# Side-chain chemistry of a minibinder against a DUF86 protein

The target was a bacterial DUF86 domain-containing protein, possibly represented here by just one domain.

Target sequence: MLRDAESLIDIYDSAQLILSYCEDLDRDALRDNVEKQDAILRRIIIIGEATKRLSPAFRTKNNQIPWREIAGMRDMVVHEYDNVNLQEVWKVVTEDLPQLLRNIEPLLPSKPD

Starting minibinder, 73 residues: DDFLSSPEKRERKKELFKEMRKLLKQLPKKPFEKTYNSAVYFYEEAKNDPNATVEELEELVEFLKRLIERQKQ

Here is the predicted structure of the unmutated complex.
């Protein structure tokens, strides 16, 4: 319970941070900003590791979420020797992470109103 | 396993809740409002659980410490 909640929080917070890093950027601006590329990659790694820490029971109960693809995002965005695939990074930032946030937000523990 | 007497367990639990409140004050609400709300939720569940063990409360303290550390990184 607590371990799955912590992993969900890490996923949620890291995804929100990536979106904030990319606020008001276009693709060309991201290409020219190595610091932001590195920060995004760090957060993608955190998301992947947190996804792998989720219990099998939790992932099975929430199998509408593509846990395997989420855990593998780092491999999709990085080629050999840390060469960044900007097309994949841009897709992750503009498409995959917003969808991930919508899917996991209802799963976060919170007080009922 | 438990080397603490019942009064010692009661005092240890009080210390752990006091430490949790201190750690909650260190969690920023922005931009991590949902994380803060989740941390408060776990604290309140433990506070309202008469069967919460010292070990469970210690785990929650360590969880809060990890959240704080991760948000600073």
């Amino acid at each position: 319970m607590l371990r799955d909640a912590e992993s969900l929080i890490d996923i949620y917070d890291s995804a929100q941070l990536i979106l904030s890093y990319c606020e008001d950027l276009d693709r060309d601006a991201l290409r020219d900003n190595v610091e932001k590329q590195d920060a995004i990659l760090r957060r993608i790694i955190i998301i992947g590791e947190a996804t792998k820490r989720l219990s099998p029971a939790f992932r099975t109960k929430n199998n509408q979420i593509p846990w395997r693809e989420i855990a593998g995002m780092r491999d999709m965005v990085v080629h050999e020797y840390d060469n960044v695939n900007l097309q994949e990074v841009w897709k992750v930032v503009t498409e995959d992470l917003p969808q991930l946030l919508r899917n996991i937000e209802p799963l976060l523990p919170s007080k009922p109103d | 396993d438990d080397f603490l007497s019942s009064p010692e367990k009661r005092e240890r639990k009080k210390e752990l809740f006091k430490e949790m409140r201190k750690l909650l004050k260190q969690l920023p609400k922005k931009p991590f409002e949902k994380t803060y709300n989740s941390a408060v939720y776990f604290y309140e569940e433990a506070k309202n659980d008469p069967n919460a063990t010292v070990e469970e409360l210690e785990e929650l303290v360590e969880f809060l410490k990890r959240l704080i550390e991760r948000q600073k990184q």

The site combined nonpolar and charged surfaces. The target's Leu2, Ala5 and Ile9 lay along a helix and, with Pro109 from a loop, offered a hydrophobic patch. Beside it ran an acidic stripe of Glu6, Asp10 and Asp13. The starting binder met this site with its second and third helices and with Phe32, in the loop before helix 2.

Every effect reported here rested on a computed assessment of a predicted interface, so neither structures nor outcomes were measured. At each step, a script applied mutations to the current lead, the best design up to that point.

## 1. R70K

With R70K, the design ranked higher than the start and became the current lead. Arg70, on binder helix 3, had formed salt bridges with the target's Glu6 and Asp10 while sitting close to the like charge of its Arg53. Lysine kept the same partners and the same positive neighbor. Both side chains complemented the acidic stripe, and the contacts did not explain the preference for lysine.

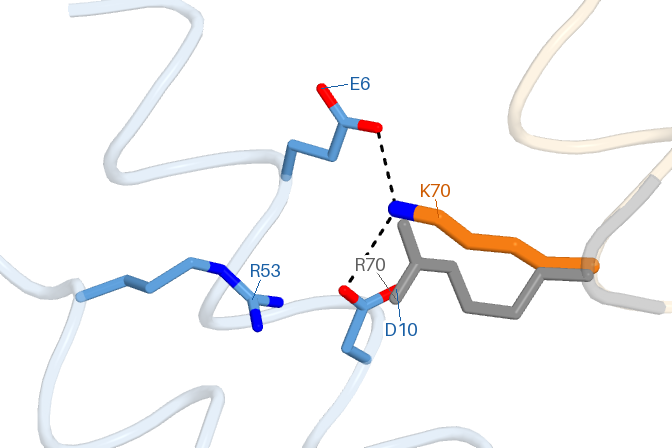
R70K is shown with the old side chain in gray, the new one in orange, and the target's Glu6, Asp10 and Arg53 in blue. Each close-up shows one of several predicted models, with close polar atoms joined by dashes; the text goes by what most predictions agree on, which may be fewer bonds.

## 2. K34P, F42M and E44D

Together, K34P, F42M and E44D were computed to be strongly unfavorable and were discarded. On binder helix 2, Lys34 had lain against the target's Tyr12, Glu105 and Leu108, Phe42 had covered Leu2, Ala5 and Pro109, and Glu44 had grazed Lys111. The variant could not be placed reliably. Proline lacks both lysine's reach and a backbone NH, and methionine lacks a flat ring, so either might have disturbed the fit.

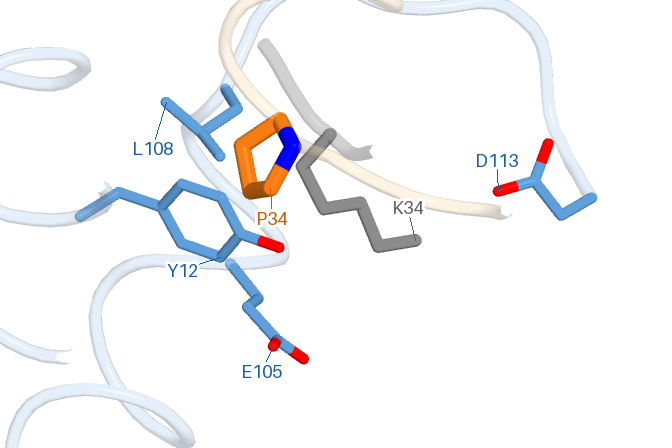
K34P is laid onto the earlier design's pose beside the target's Tyr12, Glu105, Leu108 and Asp113.

## 3. S38T

S38T made the design more likely to bind, by the model, and was carried forward. Ser38, on binder helix 2, had formed a hydrogen bond to the backbone of the target's Pro109. Threonine preserved that bond and also rested against Ile9 and Pro109. Its extra methyl group probably supplied useful nonpolar surface while the hydroxyl went on serving the same partner.

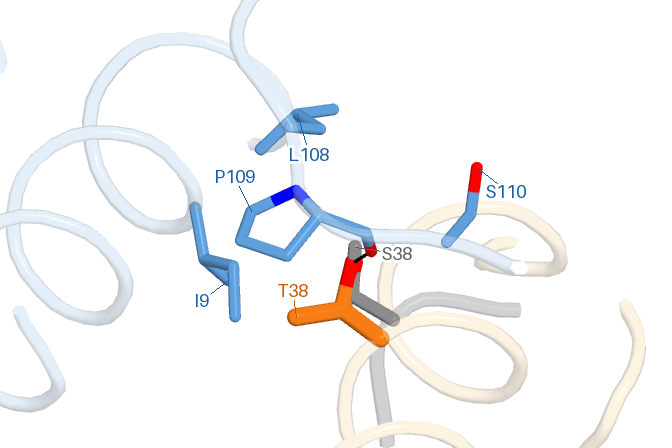
S38T appears among the target's Ile9, Leu108, Pro109 and Ser110.

## 4. F32L, F42T and K70D

The variant carrying F32L, F42T and K70D ranked far lower than the current lead and was dropped. The binder's Phe32 had contacted the target's Asp13 and Leu17, and its Phe42 had covered Met1, Leu2, Ala5 and Pro109. Both rings gave way to smaller groups, while K70D put a negative charge where lysine had paired with the target's Glu6 and Asp10. Lost packing and repulsion were both plausible causes, but no dependable structure emerged.

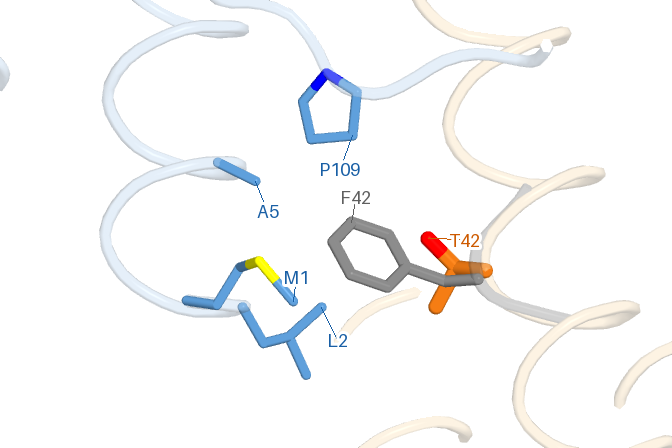
F42T is overlaid on the earlier pose with the target's Met1, Leu2, Ala5 and Pro109.

## 5. F63G

F63G alone left the design much less likely to bind, by the model, so the current lead stood. Phe63, on binder helix 3, had lain across the target's Leu2, Glu6 and Ile9. With glycine there, the binder's placement became uncertain. Glycine has no side chain to cover that surface and also tends to destabilize helices, and both effects may have contributed.

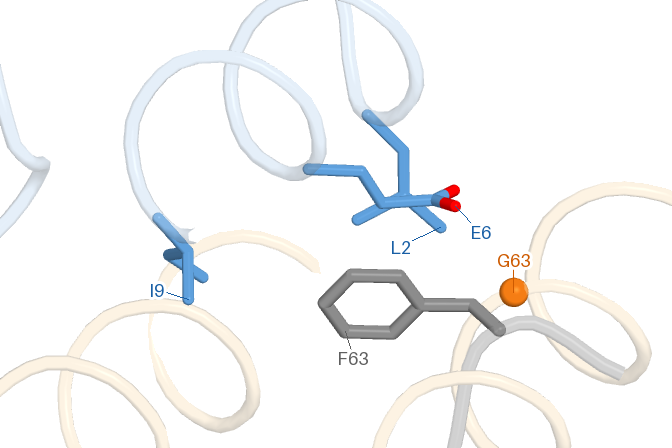
F63G is shown beside the target's Leu2, Glu6 and Ile9.

## 6. F32Y, E44W and F63I

Combining F32Y, E44W and F63I was computed to be highly unfavorable, and none was kept. The mutations added a hydroxyl to the binder ring facing the target's Asp13 and Leu17, put a bulky indole near Lys111, and replaced the ring over Leu2, Glu6 and Ile9 with a branched side chain. Any of these shapes might have fitted poorly, and the predicted complex was too uncertain to say which.

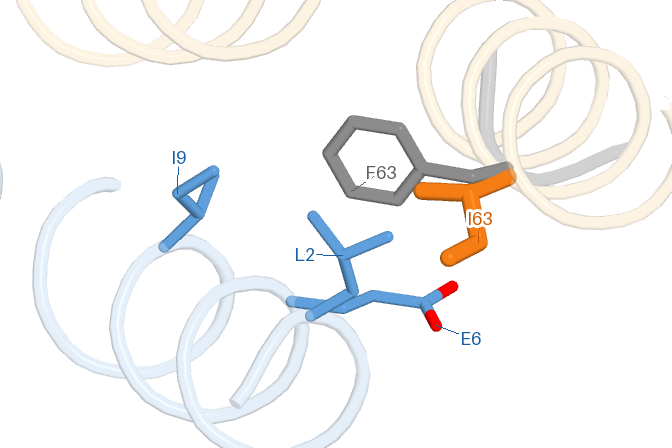
F63I is drawn with the target's Leu2, Glu6 and Ile9.

## 7. K25E, T38M and K70R

With K25E, T38M and K70R, the design ranked lower and was set aside. Position 25, on binder helix 1, had no consistent target contact before or after. Met38 reached the target's Ala5, Ile9 and Pro109 but lost threonine's hydrogen bond, and the binder's Phe63 and Leu67 both lost touch with Ile9, perhaps crowded out by methionine. Arg70 kept the salt bridges to the target's Glu6 and Asp10 and was no longer close to Arg53, yet it reversed the favorable mutation of step 1.

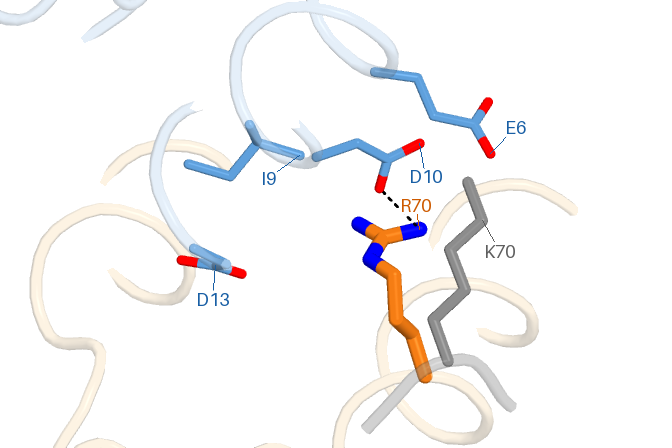
K70R appears alongside the target's Glu6, Ile9, Asp10 and Asp13.

## 8. Y41R, E59F and F63H

Y41R, E59F and F63H together ranked far lower and were rejected. Tyr41, on binder helix 2, had leaned on the target's Pro109 and Ser110, while Glu59, on helix 3, had only brushed Leu2. No trustworthy arrangement was found for the variant. Arginine removed a ring from the target's proline, and histidine offered Leu2 and Ile9 a smaller, more polar ring than Phe63 had, so poorer nonpolar packing was a reasonable guess.

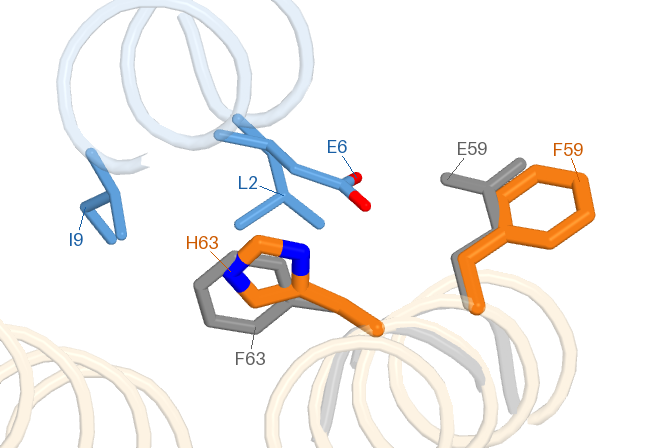
F63H and E59F are laid onto the earlier pose near the target's Leu2, Glu6 and Ile9.

## 9. F32L, N37K and L67I

By the model, F32L, N37K and L67I made binding much less likely, and the current lead was retained. The binder's Phe32 had met the target's Asp13 and Leu17, Asn37 on helix 2 had skimmed Pro109, and Leu67 on helix 3 had touched Ile9. The new contacts could not be established. F32L had also appeared in step 4, which cast suspicion on losing the ring, although neither step isolated it.

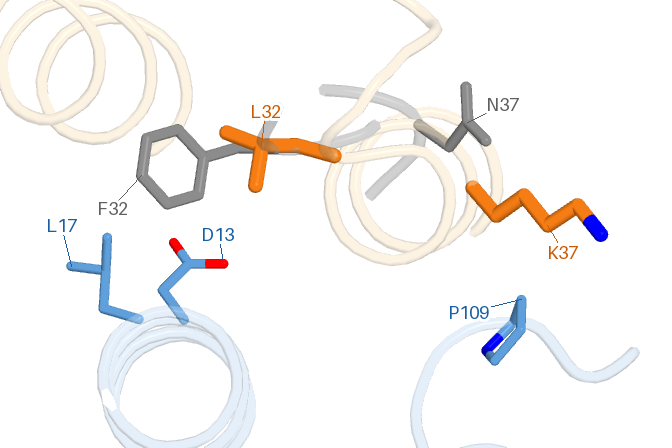
F32L and N37K are shown with the target's Asp13, Leu17 and Pro109.

## 10. F32V

The single mutation F32V was computed to be strongly unfavorable and was not adopted. The binder's loop lost the ring that had rested on the target's Asp13 and Leu17, and the complex no longer had a well-defined arrangement. Valine is hydrophobic but short and branched, which suggested that this position needed reach or a flat face as well as nonpolar character.

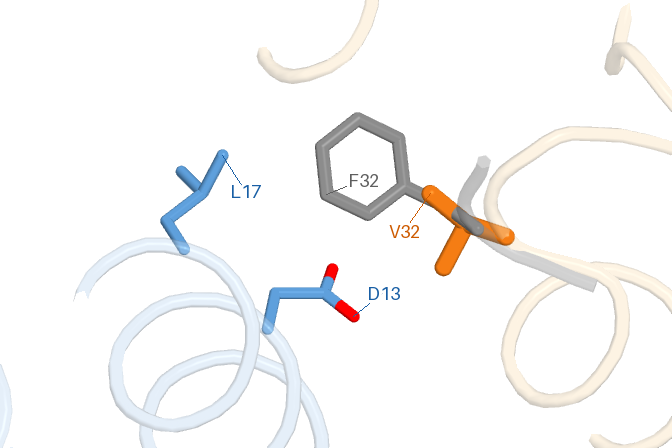
F32V is drawn next to the target's Asp13 and Leu17.

## 11. K34L, F42I and F63S

The design with K34L, F42I and F63S ranked far lower and went no further. Leucine could not reproduce the salt bridge from the binder's Lys34 to the target's Glu105, and it offered a shorter chain to Tyr12 and Leu108. The other mutations removed both binder rings around the target's Leu2, one in favor of a small polar group. These losses may have added up, but no reliable placement was available to inspect.

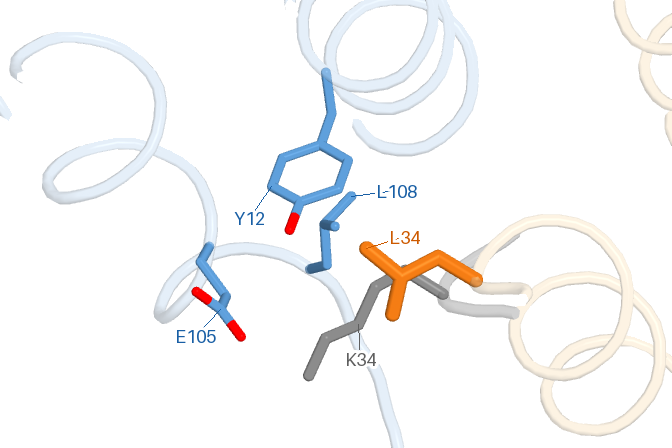
K34L is superimposed on the earlier pose with the target's Tyr12, Glu105 and Leu108.

## 12. T38H, F42S and F63L

T38H, F42S and F63L gave a design much less likely to bind, by the model, leaving the current lead unchanged. Histidine may have been too bulky for the space that the binder's Thr38 had occupied by the target's Ile9 and Pro109. Serine and leucine also offered less surface to the hydrophobic patch than the two phenylalanines had. The binder's position was unresolved, so these remained inferences from the old contacts.

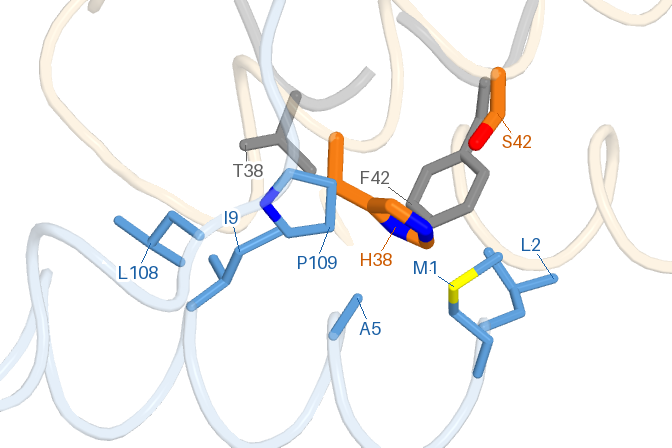
T38H and F42S are laid onto the earlier pose among the target's Leu2, Ala5, Ile9 and Pro109.

## 13. Y41K, E44R and L60F

As a group, Y41K, E44R and L60F were computed to be very unfavorable and were discarded. The binder's Tyr41 had lain on the target's Pro109 and Ser110, with Glu44 at the edge of Lys111, so the two new positive charges might have been repelled by that lysine. On binder helix 3, phenylalanine might also have crowded the target's Leu2, which Leu60 had touched. The prediction gave no firm geometry for checking either idea.

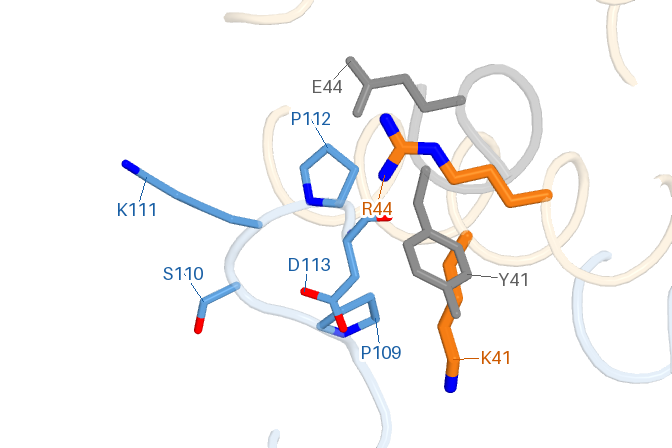
Y41K and E44R appear beside the target's residues from Pro109 to Asp113.

## 14. F42Y, D49N and L67I

With F42Y, D49N and L67I, the design ranked far higher and became the current lead. The binder's Tyr42 still covered the target's Leu2, Ala5 and Pro109, though no longer Met1. Ile67 met the target's Ile9 as leucine had, and binder loop position 49 remained without lasting contact.

Other changes appeared away from the mutations. The binder's Phe32 reached the target's Gln16, while Lys34 gained hydrogen bonds from its own backbone to Tyr12 and to the backbone of Leu108. In exchange, Lys34 lost its salt bridge to the target's Glu105, and Thr38 lost contact with Ile9. The binder may have settled into a better fit, but no single mutation could be credited.

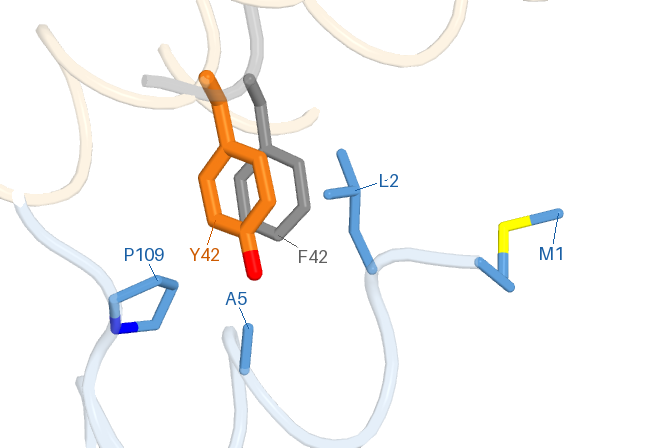
F42Y is shown with the target's Met1, Leu2, Ala5 and Pro109.

## 15. N37K and F63M

The pair N37K and F63M was computed to be favorable, and both joined the current lead. The binder's Lys37 stayed at the margin, lightly touching the target's Pro109, Ser110 and now Asp113, whose opposite charge may have helped. Met63 kept contact with the target's Leu2 and Glu6 but not Ile9, and the binder's Arg66 stopped packing against Glu6 while retaining its salt bridge. Long, flexible methionine apparently could stand in for the ring, although the contacts did not clearly explain the gain.

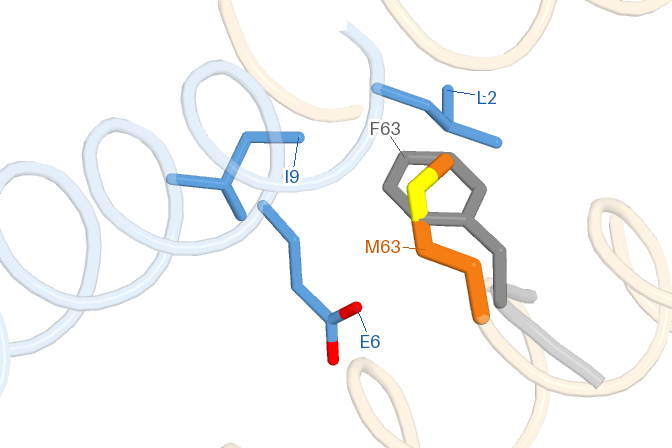
F63M appears beside the target's Leu2, Glu6 and Ile9.

## 16. Y42S

Y42S made binding far less likely, by the model, and was rejected. The binder's Tyr42 had spanned the target's Leu2, Ala5 and Pro109, and the serine variant had no convincing placement. Since serine retains a hydroxyl but lacks the ring, the result pointed to the ring's bulk and reach as the important features.

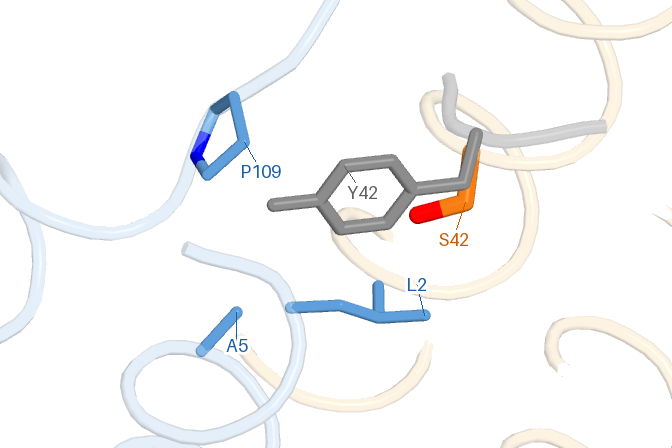
Y42S is overlaid on the earlier pose with the target's Leu2, Ala5 and Pro109.

## 17. T38N and M63N

The double mutant T38N and M63N ranked far lower and was dropped. The binder's Thr38 had both touched and hydrogen-bonded to the target's Pro109, while Met63 had lain against Leu2 and Glu6. Where the asparagines sat could not be determined. Their polar amides are costly to bury and asparagine is a poor helix former, so either mutation could have been responsible.

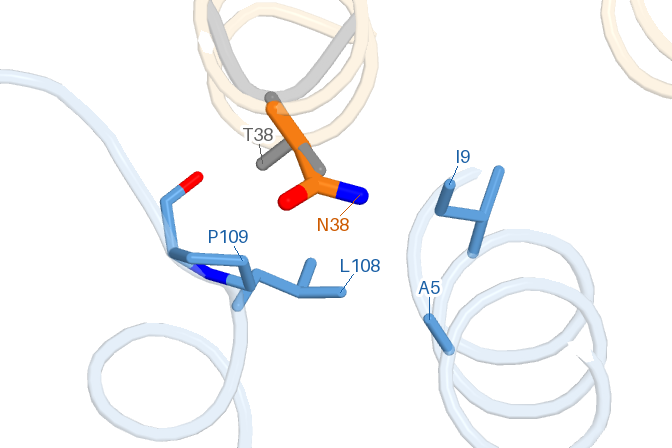
T38N is laid onto the earlier pose near the target's Ala5, Ile9, Leu108 and Pro109.

## 18. E44D

With E44D, the design ranked about the same, and the current lead kept glutamate. The binder's Glu44 had rested against the target's Lys111, and aspartate maintained that contact while adding a salt bridge. An ion pair at the rim of an interface competes with water, which may explain why this one brought no evident benefit.

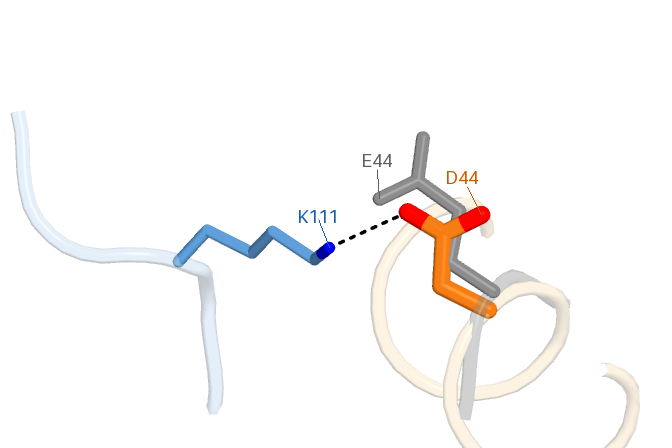
E44D is drawn with the target's Lys111.

## 19. F32I

F32I was computed to be strongly unfavorable, so phenylalanine stayed. The binder's Ile32 still touched the target's Asp13 and Gln16 but no longer reached Leu17. The binder's Pro31 also parted from Gln16, and Lys34 lost hydrogen bonds to the target's Tyr12 and the backbone of Glu105. New contacts from the binder's Thr38 to Ile9 and Leu60 to Leu2 did not compensate. As with valine, a shorter, branched side chain seemed unable to hold this end of the interface in place.

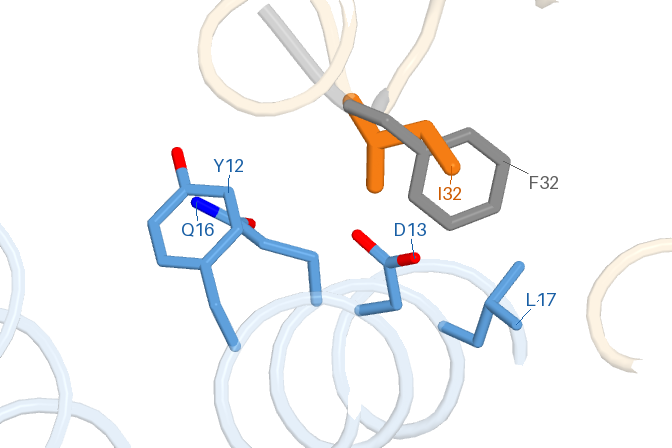
F32I appears among the target's Tyr12, Asp13, Gln16 and Leu17.

## The final design and what the target favored

The best design was the current lead from step 15. It carried N37K, S38T, F42Y, D49N, F63M, L67I and R70K, ranked far higher than the start, and had a confidently predicted interface.

Final sequence: DDFLSSPEKRERKKELFKEMRKLLKQLPKKPFEKTYKTAVYYYEEAKNNPNATVEELEELVEMLKRIIEKQKQ

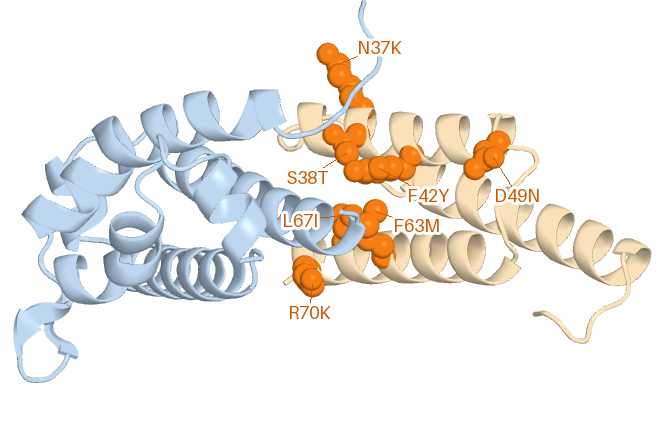
The final complex is shown with the target in pale blue, the binder in pale orange, and side chains that differ from the start as orange spheres.

The predictions favored aromatic rings at binder positions 32 and 42: phenylalanine against the target's Asp13, Gln16 and Leu17, and tyrosine or phenylalanine over Leu2, Ala5 and Pro109. They also favored a sizable nonpolar side chain at position 63, methionine or phenylalanine, next to the target's Leu2. Isoleucine or leucine at position 67 covered its Ile9.

Among polar binder residues, threonine was preferred at position 38, where it hydrogen-bonded to the target's Pro109 backbone, and lysine at position 70, opposite Glu6 and Asp10. The binder's Lys34, Thr35 and Tyr41 also remained in the interface, although none was tested alone. Either acidic residue served at position 44.

The clearest mutations to avoid, by these predictions, were valine or isoleucine at binder position 32, serine at 42 and glycine at 63. Larger residues at 38, polar ones at 63, positive charges at 41 and 44, and a negative charge at 70 were disfavored too, but were tested only alongside other mutations.